A histidine in one loop of the target, a cupin from Acidobacteriota, offers a binder a choice: its flat ring can be packed against or can take part in hydrogen bonds. A leucine, a proline and lysines share the loop, and β-strands supply the rest of the site.

The target sequence is MQNIEFIGTLELGGEISAVENKNARQLFNGVRRQIMEVTLSGEAVLPKHKAAEPITVLCLAGKGVFLAGEELQEEQILETGTLITLEANVPHEVIAKPGLRILVTKFKQDQS

The starting binder, a nanobody, is EVQLVESGGGLVQAGGSLRLSCVASGIDLENYLMAWYRQPPGNERDWVATIVKDKTSYADSVKGRFTVSRDNAKNTLYLQMNSLEPEDTATYYCWDFQEMIWGQGTLVTVSS

The two are predicted to dock like this:
Amino acid sequence: MQNIEFIGTLELGGEISAVENKNARQLFNGVRRQIMEVTLSGEAVLPKHKAAEPITVLCLAGKGVFLAGEELQEEQILETGTLITLEANVPHEVIAKPGLRILVTKFKQDQS
Amino acid sequence: EVQLVESGGGLVQAGGSLRLSCVASGIDLENYLMAWYRQPPGNERDWVATIVKDKTSYADSVKGRFTVSRDNAKNTLYLQMNSLEPEDTATYYCWDFQEMIWGQGTLVTVSS
């Protein structure tokens, strides 16, 4: 009986392109969680926005800043290994300095 | 429930134009961080354009040729594609950063 879905072995560290890009790659999408790999390069910014469900963010490579709150008053530096969590509907902005690759896991409500 | 439906794809000769539409239901697009991505045959999805409120950004490969826009009254995201090249051949997807969902895609084929 197969209960494990192998997604892949994710690369930690490494160089990120200097060309501006906002790559989003879906690694998994299931009933209770979705996993995305987001690469921001060339000093790219994901401007202030909200996620509809709670998320975690793990920095896989590079360096950046995660800003959160209604006035973006909370700041967390992202570097390889940094792990944060964020409640649903909290405004946030992500800034690559100059390149950042993150793993974003979204936690879905139970569908019954 | 949230859904995104892309349309407007088709076969077009090089140098031609197409306008893609992404109709959203279950959300109000006005303040959402939205994007267009494309997946060329046999390749991964590439970022094309991002829009939030009145701020837009584009991948270098499409700057000056593609324009992203939004009609809030119709809850619809648009991608105007001009001066199309064979390299623009791909399935085009709209993406919602808040709900982290894709549409089903619309195929654009540019013939030489």
């Amino acid at each position: 009986m197969q209960n494990i879905e192998f997604i892949g072995t994710l690369e930690l560290g490494g160089e990120i392109s200097a060309v501006e890009n906002k790559n989003a790659r879906q690694l998994f999408n299931g009933v209770r969680r979705q996993i995305m790999e987001v690469t921001l390069s060339g000093e790219a910014v994901l401007p202030k926005h909200k996620a509809a469900e709670p998320i975690t963010v793990l920095c896989l490579a590079g360096k950046g800043v995660f800003l959160a709150g209604e006035e973006l008053q909370e700041e967390q530096i992202l570097e390889t290994g940094t792990l944060i969590t964020l409640e649903a509907n909290v405004p946030h902005e992500v800034i690559a300095k100059p390149g950042l690759r993150i793993l974003v896991t979204k936690f879905k409500q139970d569908q019954s | 429930e949230v859904q995104l439906v892309e349309s407007g794809g088709g076969l077009v000769q090089a140098g031609g134009s197409l306008r893609l539409s992404c109709v959203a239901s279950g959300i109000d697009l006005e303040n959402y961080l939205m994007a267009w991505y494309r997946q060329p045959p046999g390749n991964e999805r590439d970022w094309v354009a991002t829009i939030v409120k009145d701020k837009t950004s584009y991948a270098d490969s499409v700057k000056g040729r593609f324009t992203v826009s939004r009609d809030n009254a119709k809850n619809t995201l648009y991608l105007q594609m001009n001066s199309l090249e064979p390299e623009d051949t791909a399935t085009y997807y709209c993406w919602d950063f808040q709900e982290m969902i894709w549409g089903q895609g619309t195929l654009v084929t540019v013939s030489s």

Residues are numbered sequentially along each chain, not by an antibody scheme. The structures and binding effects described here are computed, so they are plausible estimates rather than measurements.

At the outset, the binder's Leu33 (CDR1) lies against the target's Leu46, Pro47 and His49, with Val52 (CDR2) also on Pro47. Framework residues Tyr37 and Trp47, and Ser57 of CDR2, engage the target's Lys22. CDR3, from Trp95 to Met100, reaches both the loop and the strands. Each mutant is compared with the working design, the best found up to that point.

The outcome of V52W with F97H is a large predicted loss of binding. The binder's Val52 and Phe97 had rested on the target's Pro47 and Leu46, respectively. One grows much bulkier and the other more polar, and either might upset this nonpolar fit, but the mutant has no reliable modelled pose to inspect.

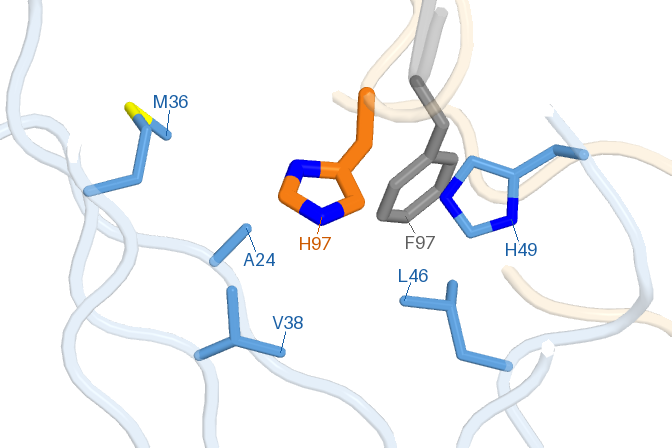
F97H near the target's Ala24, Val38, Leu46 and His49, with the old side chain gray, the new one orange and target residues blue. Only one of the repeated predictions is pictured each time, with dashes for its possible hydrogen bonds; some don't hold up in repeat predictions, and the text doesn't count them.

The L33M/Q98H mutant is predicted to be a far poorer binder. It exchanges the branched leucine on the target's loop for a flexible chain, and puts a ring in place of Gln98, which packs against the target's Lys50 and pairs backbones with Ala52. Its placement is too uncertain to show which change matters.

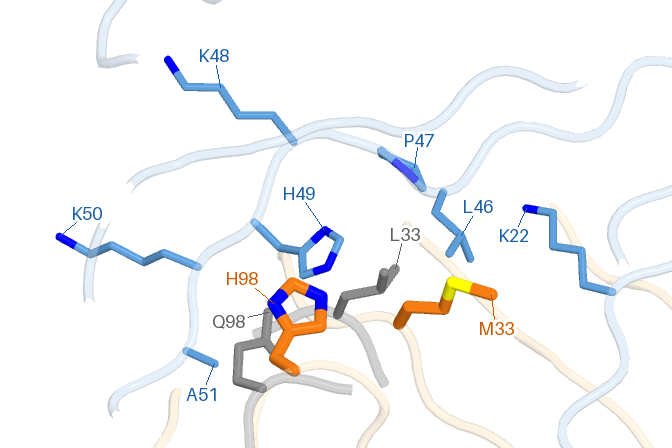
Q98H and L33M beside the target's loop from Leu46 to Ala51.

When introduced together, V52I and F97W greatly improve predicted binding. The binder's Ile52 keeps the target's Pro47 and extends to His49, which Gln98 now meets too. Trp97 keeps Leu46 and adds the target's strand residues Ala24 and Val38. The larger ring plausibly fills a nonpolar space between loop and strands, although both mutations add contact and the credit cannot be divided. This becomes the working design.

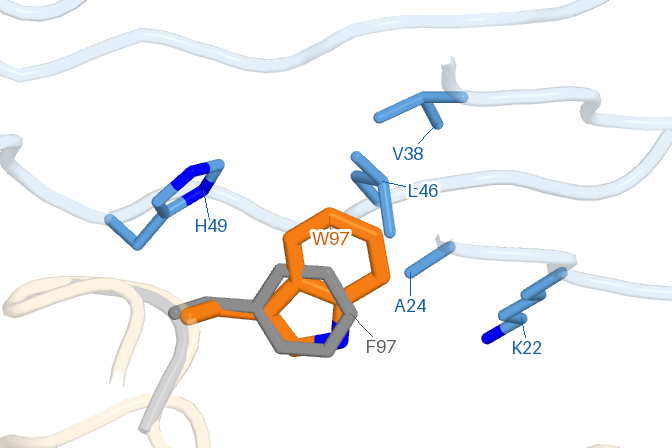
F97W among the target's Ala24, Val38, Leu46 and His49.

Against the target, the L33I/W97L mutant is expected to perform far worse than the working design, and no dependable pose emerges. Leucine is hydrophobic, but probably too small to span the target's Ala24, Val38 and Leu46 as Trp97 does. Isoleucine also changes the shape that binder position 33 presents to the loop.

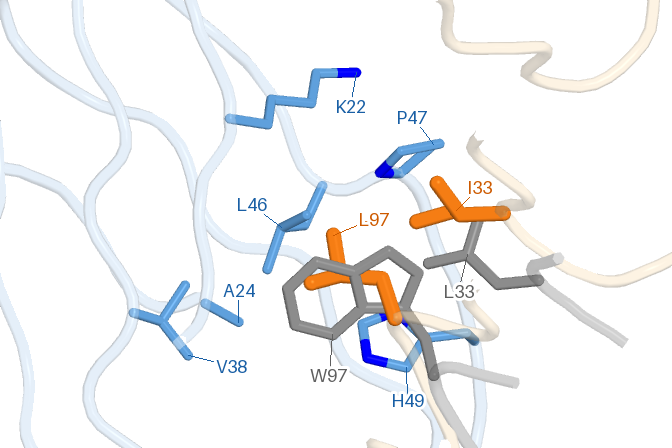
W97L and L33I with the target's Ala24, Val38, Leu46, Pro47 and His49.

M34L with Q98S yields a predicted gain in binding. Binder position 34 has no steady target contact before or after. Ser98 keeps glutamine's hydrogen bond to the backbone of the target's Lys50, but gives up the packing on His49 and Lys50 and the backbone pairing with Ala52. Meanwhile, the binder's Glu99 gains a hydrogen bond to the Ala52 backbone, and Met100 packs against the target's Gln34. A short polar side chain may let CDR3 settle better, though Leu34 could contribute from within. Both mutations are carried forward.

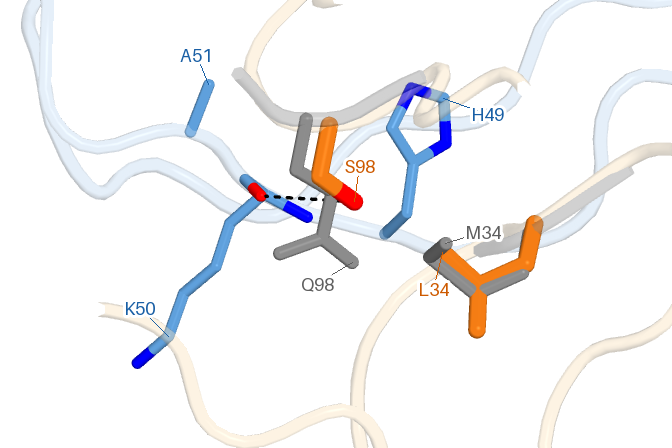
Q98S and M34L, with the target's His49, Lys50 and Ala51.

The S98Y/M100Y mutant is modelled as a weaker binder. Tyr98 trades the hydrogen bond to the target's Lys50 for packing on Pro47 and His49. Tyr100 gains hydrogen bonds to the target's His49, His92 and Lys106, but abandons methionine's packing on Gln34, Met36 and Val104. The binder's Leu33 also leaves the loop for Lys22. The new polar contacts apparently do not repay the lost nonpolar fit.

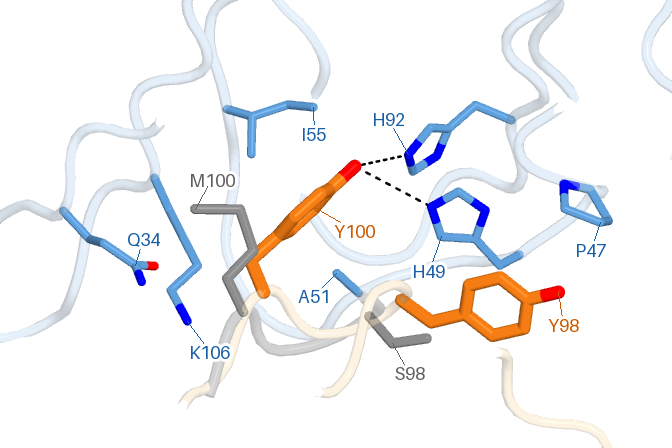
M100Y and S98Y near the target's Gln34, Pro47, His49, His92 and Lys106.

Introducing T50I and Y58I into CDR2 sharply impairs predicted binding. Thr50 only grazes the target's Lys22, and Ile50 does little more, also brushing Leu46 and Pro47. Ile58 loses tyrosine's faint contact with the target's Glu20. The binder's Ser57, itself unchanged, loses its hydrogen bond to Lys22, which suggests that peripheral residues can matter by positioning their neighbours.

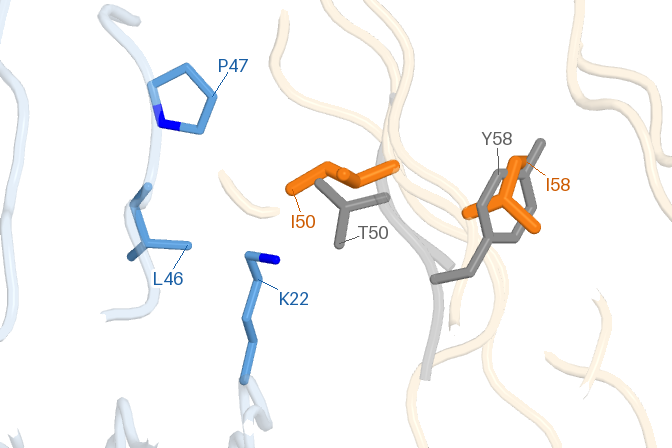
T50I and Y58I, with the target's Lys22, Leu46 and Pro47.

The T50S/W95D mutant is predicted to fall far short of the working design and cannot be placed with confidence. Serine removes only a methyl group near the target's Lys22. Aspartate puts a charge where Trp95 covers the target's Ala24 and Met36. Burying a carboxylate is costly, so this is the likelier cause, though it is not tested alone.

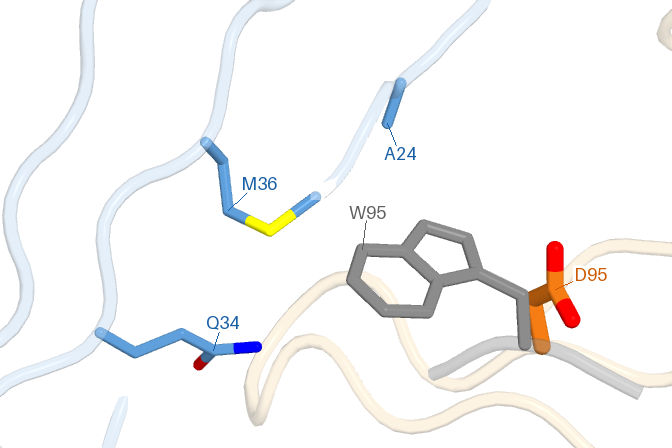
W95D near the target's Ala24, Gln34 and Met36.

The result of N31D with E99W is stronger predicted binding. Position 31 in CDR1 makes no steady target contact in either form. Glu99 had hydrogen-bonded to the backbone of the target's Ala52, but lay close to the like charge of Glu53. Trp99 removes that pairing, packs on Ala52 and keeps the backbone hydrogen bond to the target's Lys106. The binder's Ser98 gains backbone pairing with Ala52, while Trp95 slips off Ala24. Relief of repulsion and new packing are reasonable explanations, without excluding a role for Asp31. The working design takes both mutations.

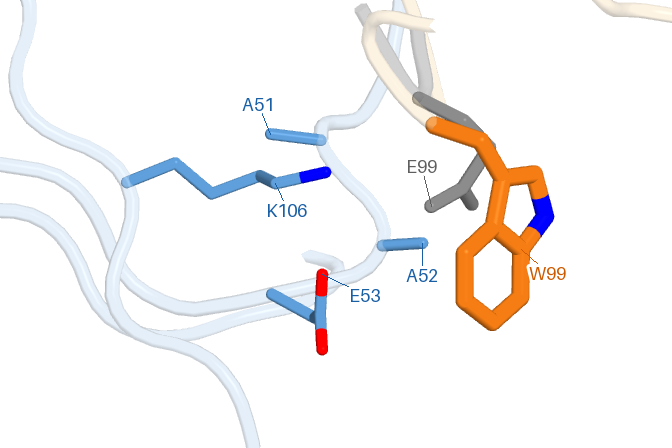
E99W beside the target's Ala51, Ala52, Glu53 and Lys106.

I52W with W95Y makes a much weaker binder in the prediction. Trp52 keeps the target's Pro47, but exchanges His49 for packing and a backbone hydrogen bond at Lys48. Tyr95 still meets the target's Met36, with a smaller ring. Losing the His49 contact or thinning the cover on Met36 may contribute, but the contacts hardly account for so large a drop.

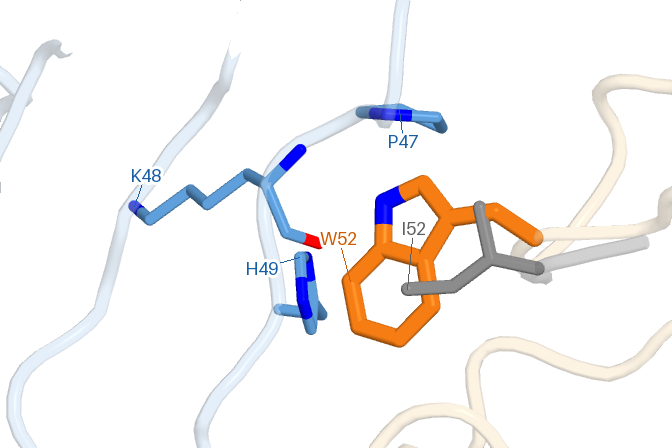
I52W against the target's Pro47, Lys48 and His49.

Placed in the working design, L33F and S98A severely reduce predicted binding and leave no trustworthy pose. Phenylalanine may be too bulky where Leu33 fits against the target's Leu46, Pro47 and His49. Alanine lacks the hydroxyl that Ser98 can offer to the backbone of the target's Lys50.

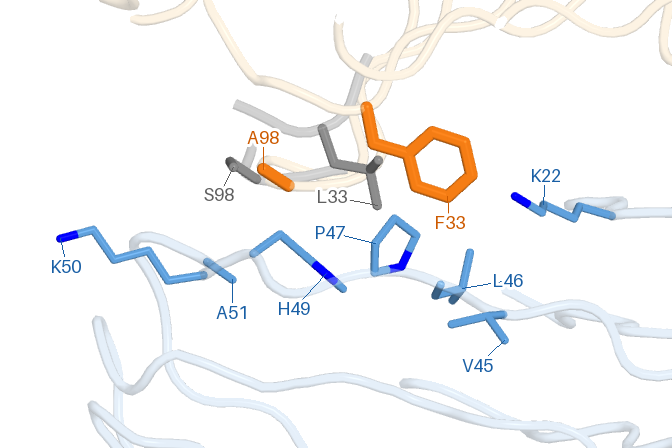
L33F and S98A along the target's loop from Leu46 to Ala51.

Compared with the working design, the L33R/S57N mutant is expected to bind far less well. Arginine brings a long, charged chain to the largely nonpolar patch around the target's Leu46, and asparagine alters the reach of the binder's hydrogen bond to Lys22. With the pose unresolved, both explanations remain conjecture.

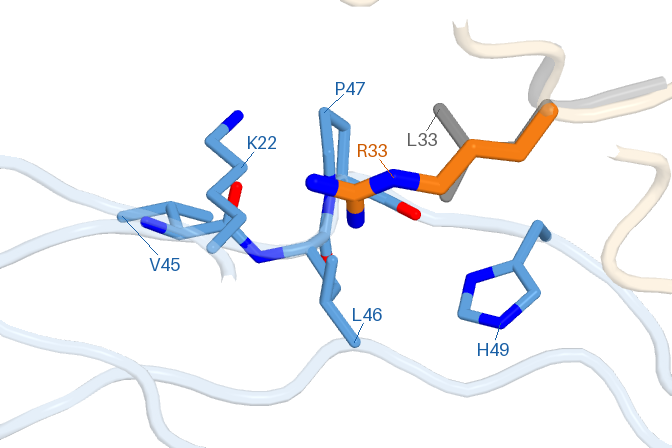
L33R laid onto the earlier design's pose, near the target's Lys22, Leu46, Pro47 and His49.

W97D with S98D brings a steep predicted loss, and the binder adopts a different pose. Asp97 gives up the target's Ala24, Val38 and Leu46, forming a salt bridge with Lys106 while also approaching the like-charged Glu53. Asp98 leaves the target's Lys50 and Ala52 to hydrogen-bond with Gln34. The acids find polar partners, but these seem a poor substitute for a buried aromatic ring.

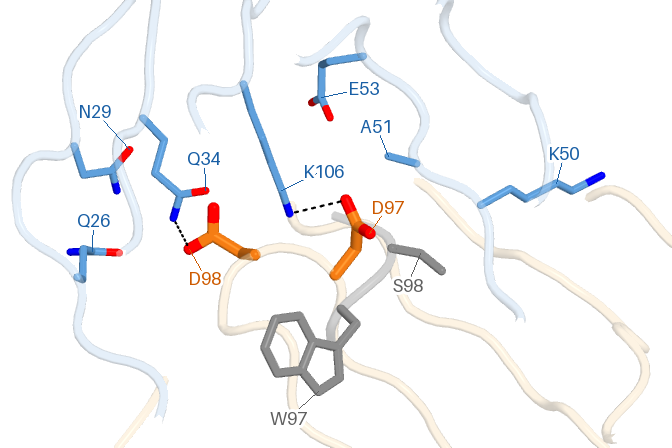
W97D and S98D with the target's Gln34, Lys50, Ala51, Glu53 and Lys106.

The L33I/Y58K mutant is computed to be a much poorer binder. Ile33 meets the same target residues as leucine, Lys58 loses the light touch on the target's Glu20, and the binder's Trp95 even regains Ala24. The contacts do not explain the outcome. Both replacements of Tyr58 occur in large predicted losses, but neither is isolated.

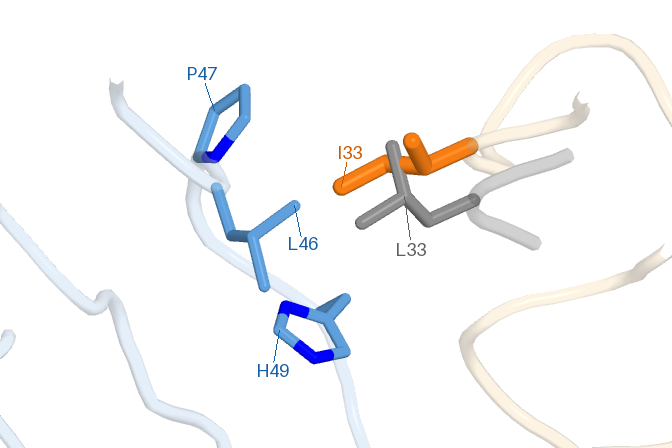
L33I against the target's Leu46, Pro47 and His49.

Together, T50S and W99G weaken predicted binding. Ser50 skims the target's Lys22 much as threonine does. Gly99 retains the backbone hydrogen bond to the target's Lys106 but has nothing to pack on Ala52. Since glycine also avoids repulsion from Glu53, the result suggests that tryptophan does more than remove a charge, although Ser50 may share the cost.

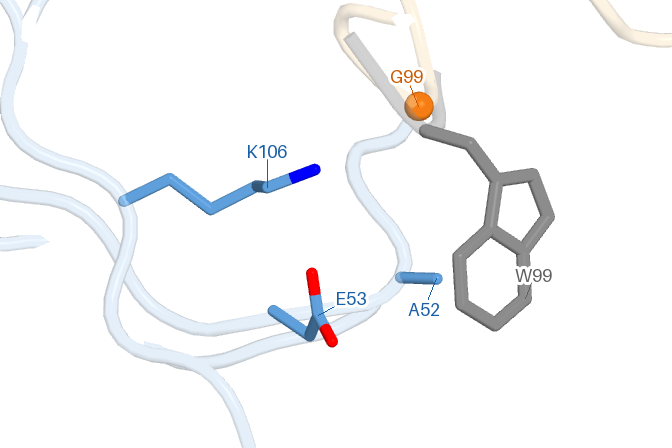
W99G near the target's Ala52, Glu53 and Lys106.

On this target, the K55R/W97R mutant is predicted to fare far worse than the working design, with no settled pose. The CDR2 mutation preserves the charge of a residue that only just reaches the target's Pro47. The CDR3 mutation is more drastic, since the target's Ala24, Val38 and Leu46 offer no side chain to compensate arginine's charge.

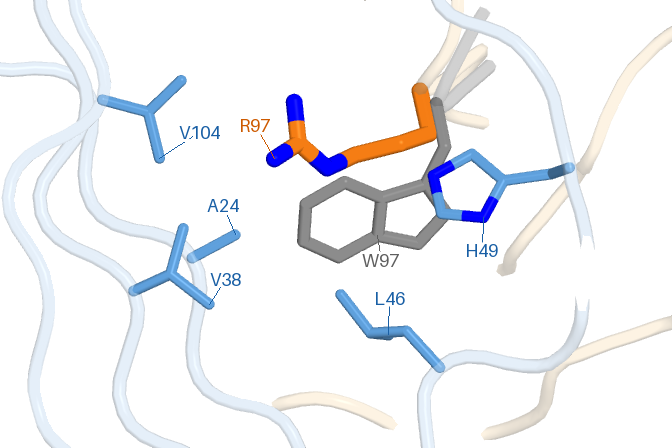
W97R laid onto the earlier design's pose, among the target's Ala24, Val38, Leu46 and His49.

The effect of I52S with W97M is a large predicted drop in binding. Ser52 keeps the target's Pro47 but no longer reaches His49. Met97 lies on the target's Leu46 and His49 and loses Ala24 and Val38. Both side chains shrink, and the retreat from the strands suggests that position 97 needs breadth as well as hydrophobicity.

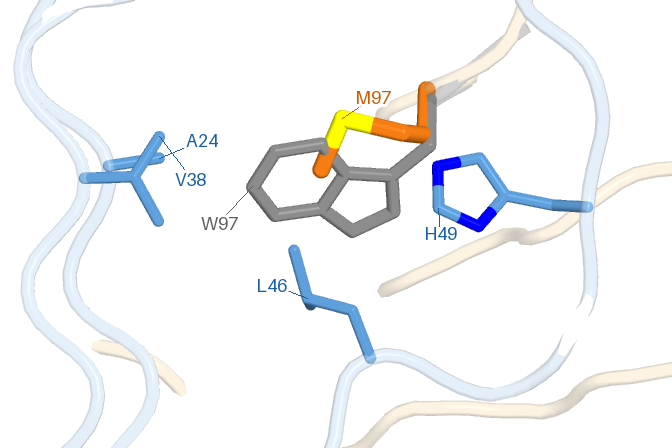
W97M with the target's Ala24, Val38, Leu46 and His49.

When added to the working design, L33I and W99Y greatly impair predicted binding. Ile33 loses the target's His49, and Tyr99 keeps the backbone bond to Lys106 without packing on Ala52. Elsewhere, the binder's Tyr37 moves its hydrogen bond from the target's Lys22 to Ala24, and Trp47 loses Glu20 and Lys22. The binder's Ile52 now meets Lys22 and its Lys55 forms a salt bridge with Glu20, but the shifted interface appears to lose more than it gains.

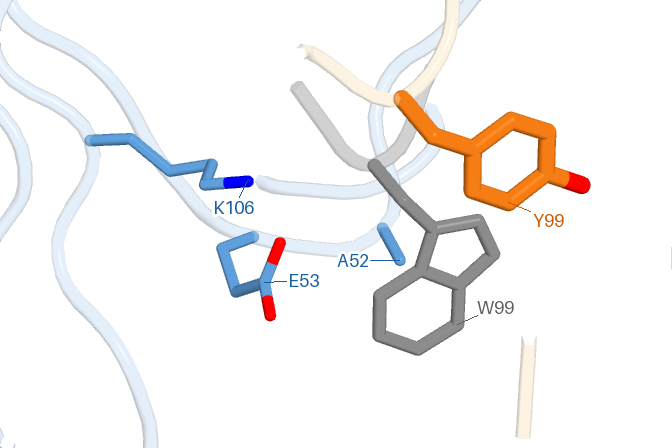
W99Y beside the target's Ala52, Glu53 and Lys106.

The best design overall carries N31D, M34L, V52I, F97W, Q98S and E99W. It is predicted to bind far better than the starting nanobody, with a confidently modelled interface.

Its sequence is EVQLVESGGGLVQAGGSLRLSCVASGIDLEDYLLAWYRQPPGNERDWVATIIKDKTSYADSVKGRFTVSRDNAKNTLYLQMNSLEPEDTATYYCWDWSWMIWGQGTLVTVSS

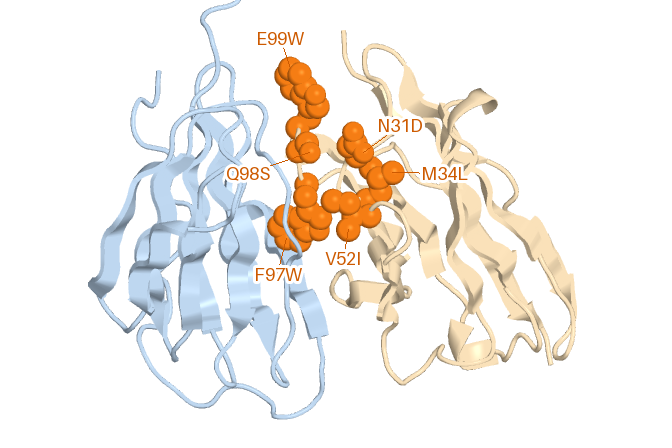
The final complex, with the target pale blue, the binder pale orange and side chains that differ from the start as orange spheres.

The predictions favor a binder that covers the target's nonpolar surface on both loop and strands, though the paired mutations make each single preference an inference. At binder position 97 they favor tryptophan, spanning the target's Ala24, Val38 and Leu46. Medium-sized aliphatic residues, Leu33 and Ile52, suit the target's loop at Pro47 and His49, and every mutant that replaces Leu33 is predicted to be much worse. The binder's Trp95 and Met100 cover the target's Met36, with Met100 also reaching Val104 and Lys106.

At the loop's far end, the favored arrangement is a small polar residue at binder position 98, bonding to the backbone of the target's Lys50 and Ala52, followed by tryptophan at 99 lying on Ala52. The binder's Tyr37, Trp47 and Ser57 hold the region around the target's Lys22, and nearby Thr50 and Tyr58 are best left alone. The predictions discourage charged or smaller side chains at 95 and 97, bulky rings at 33, 52 and 98, an acid beside the target's Glu53, and new polar contacts bought at the expense of nonpolar packing.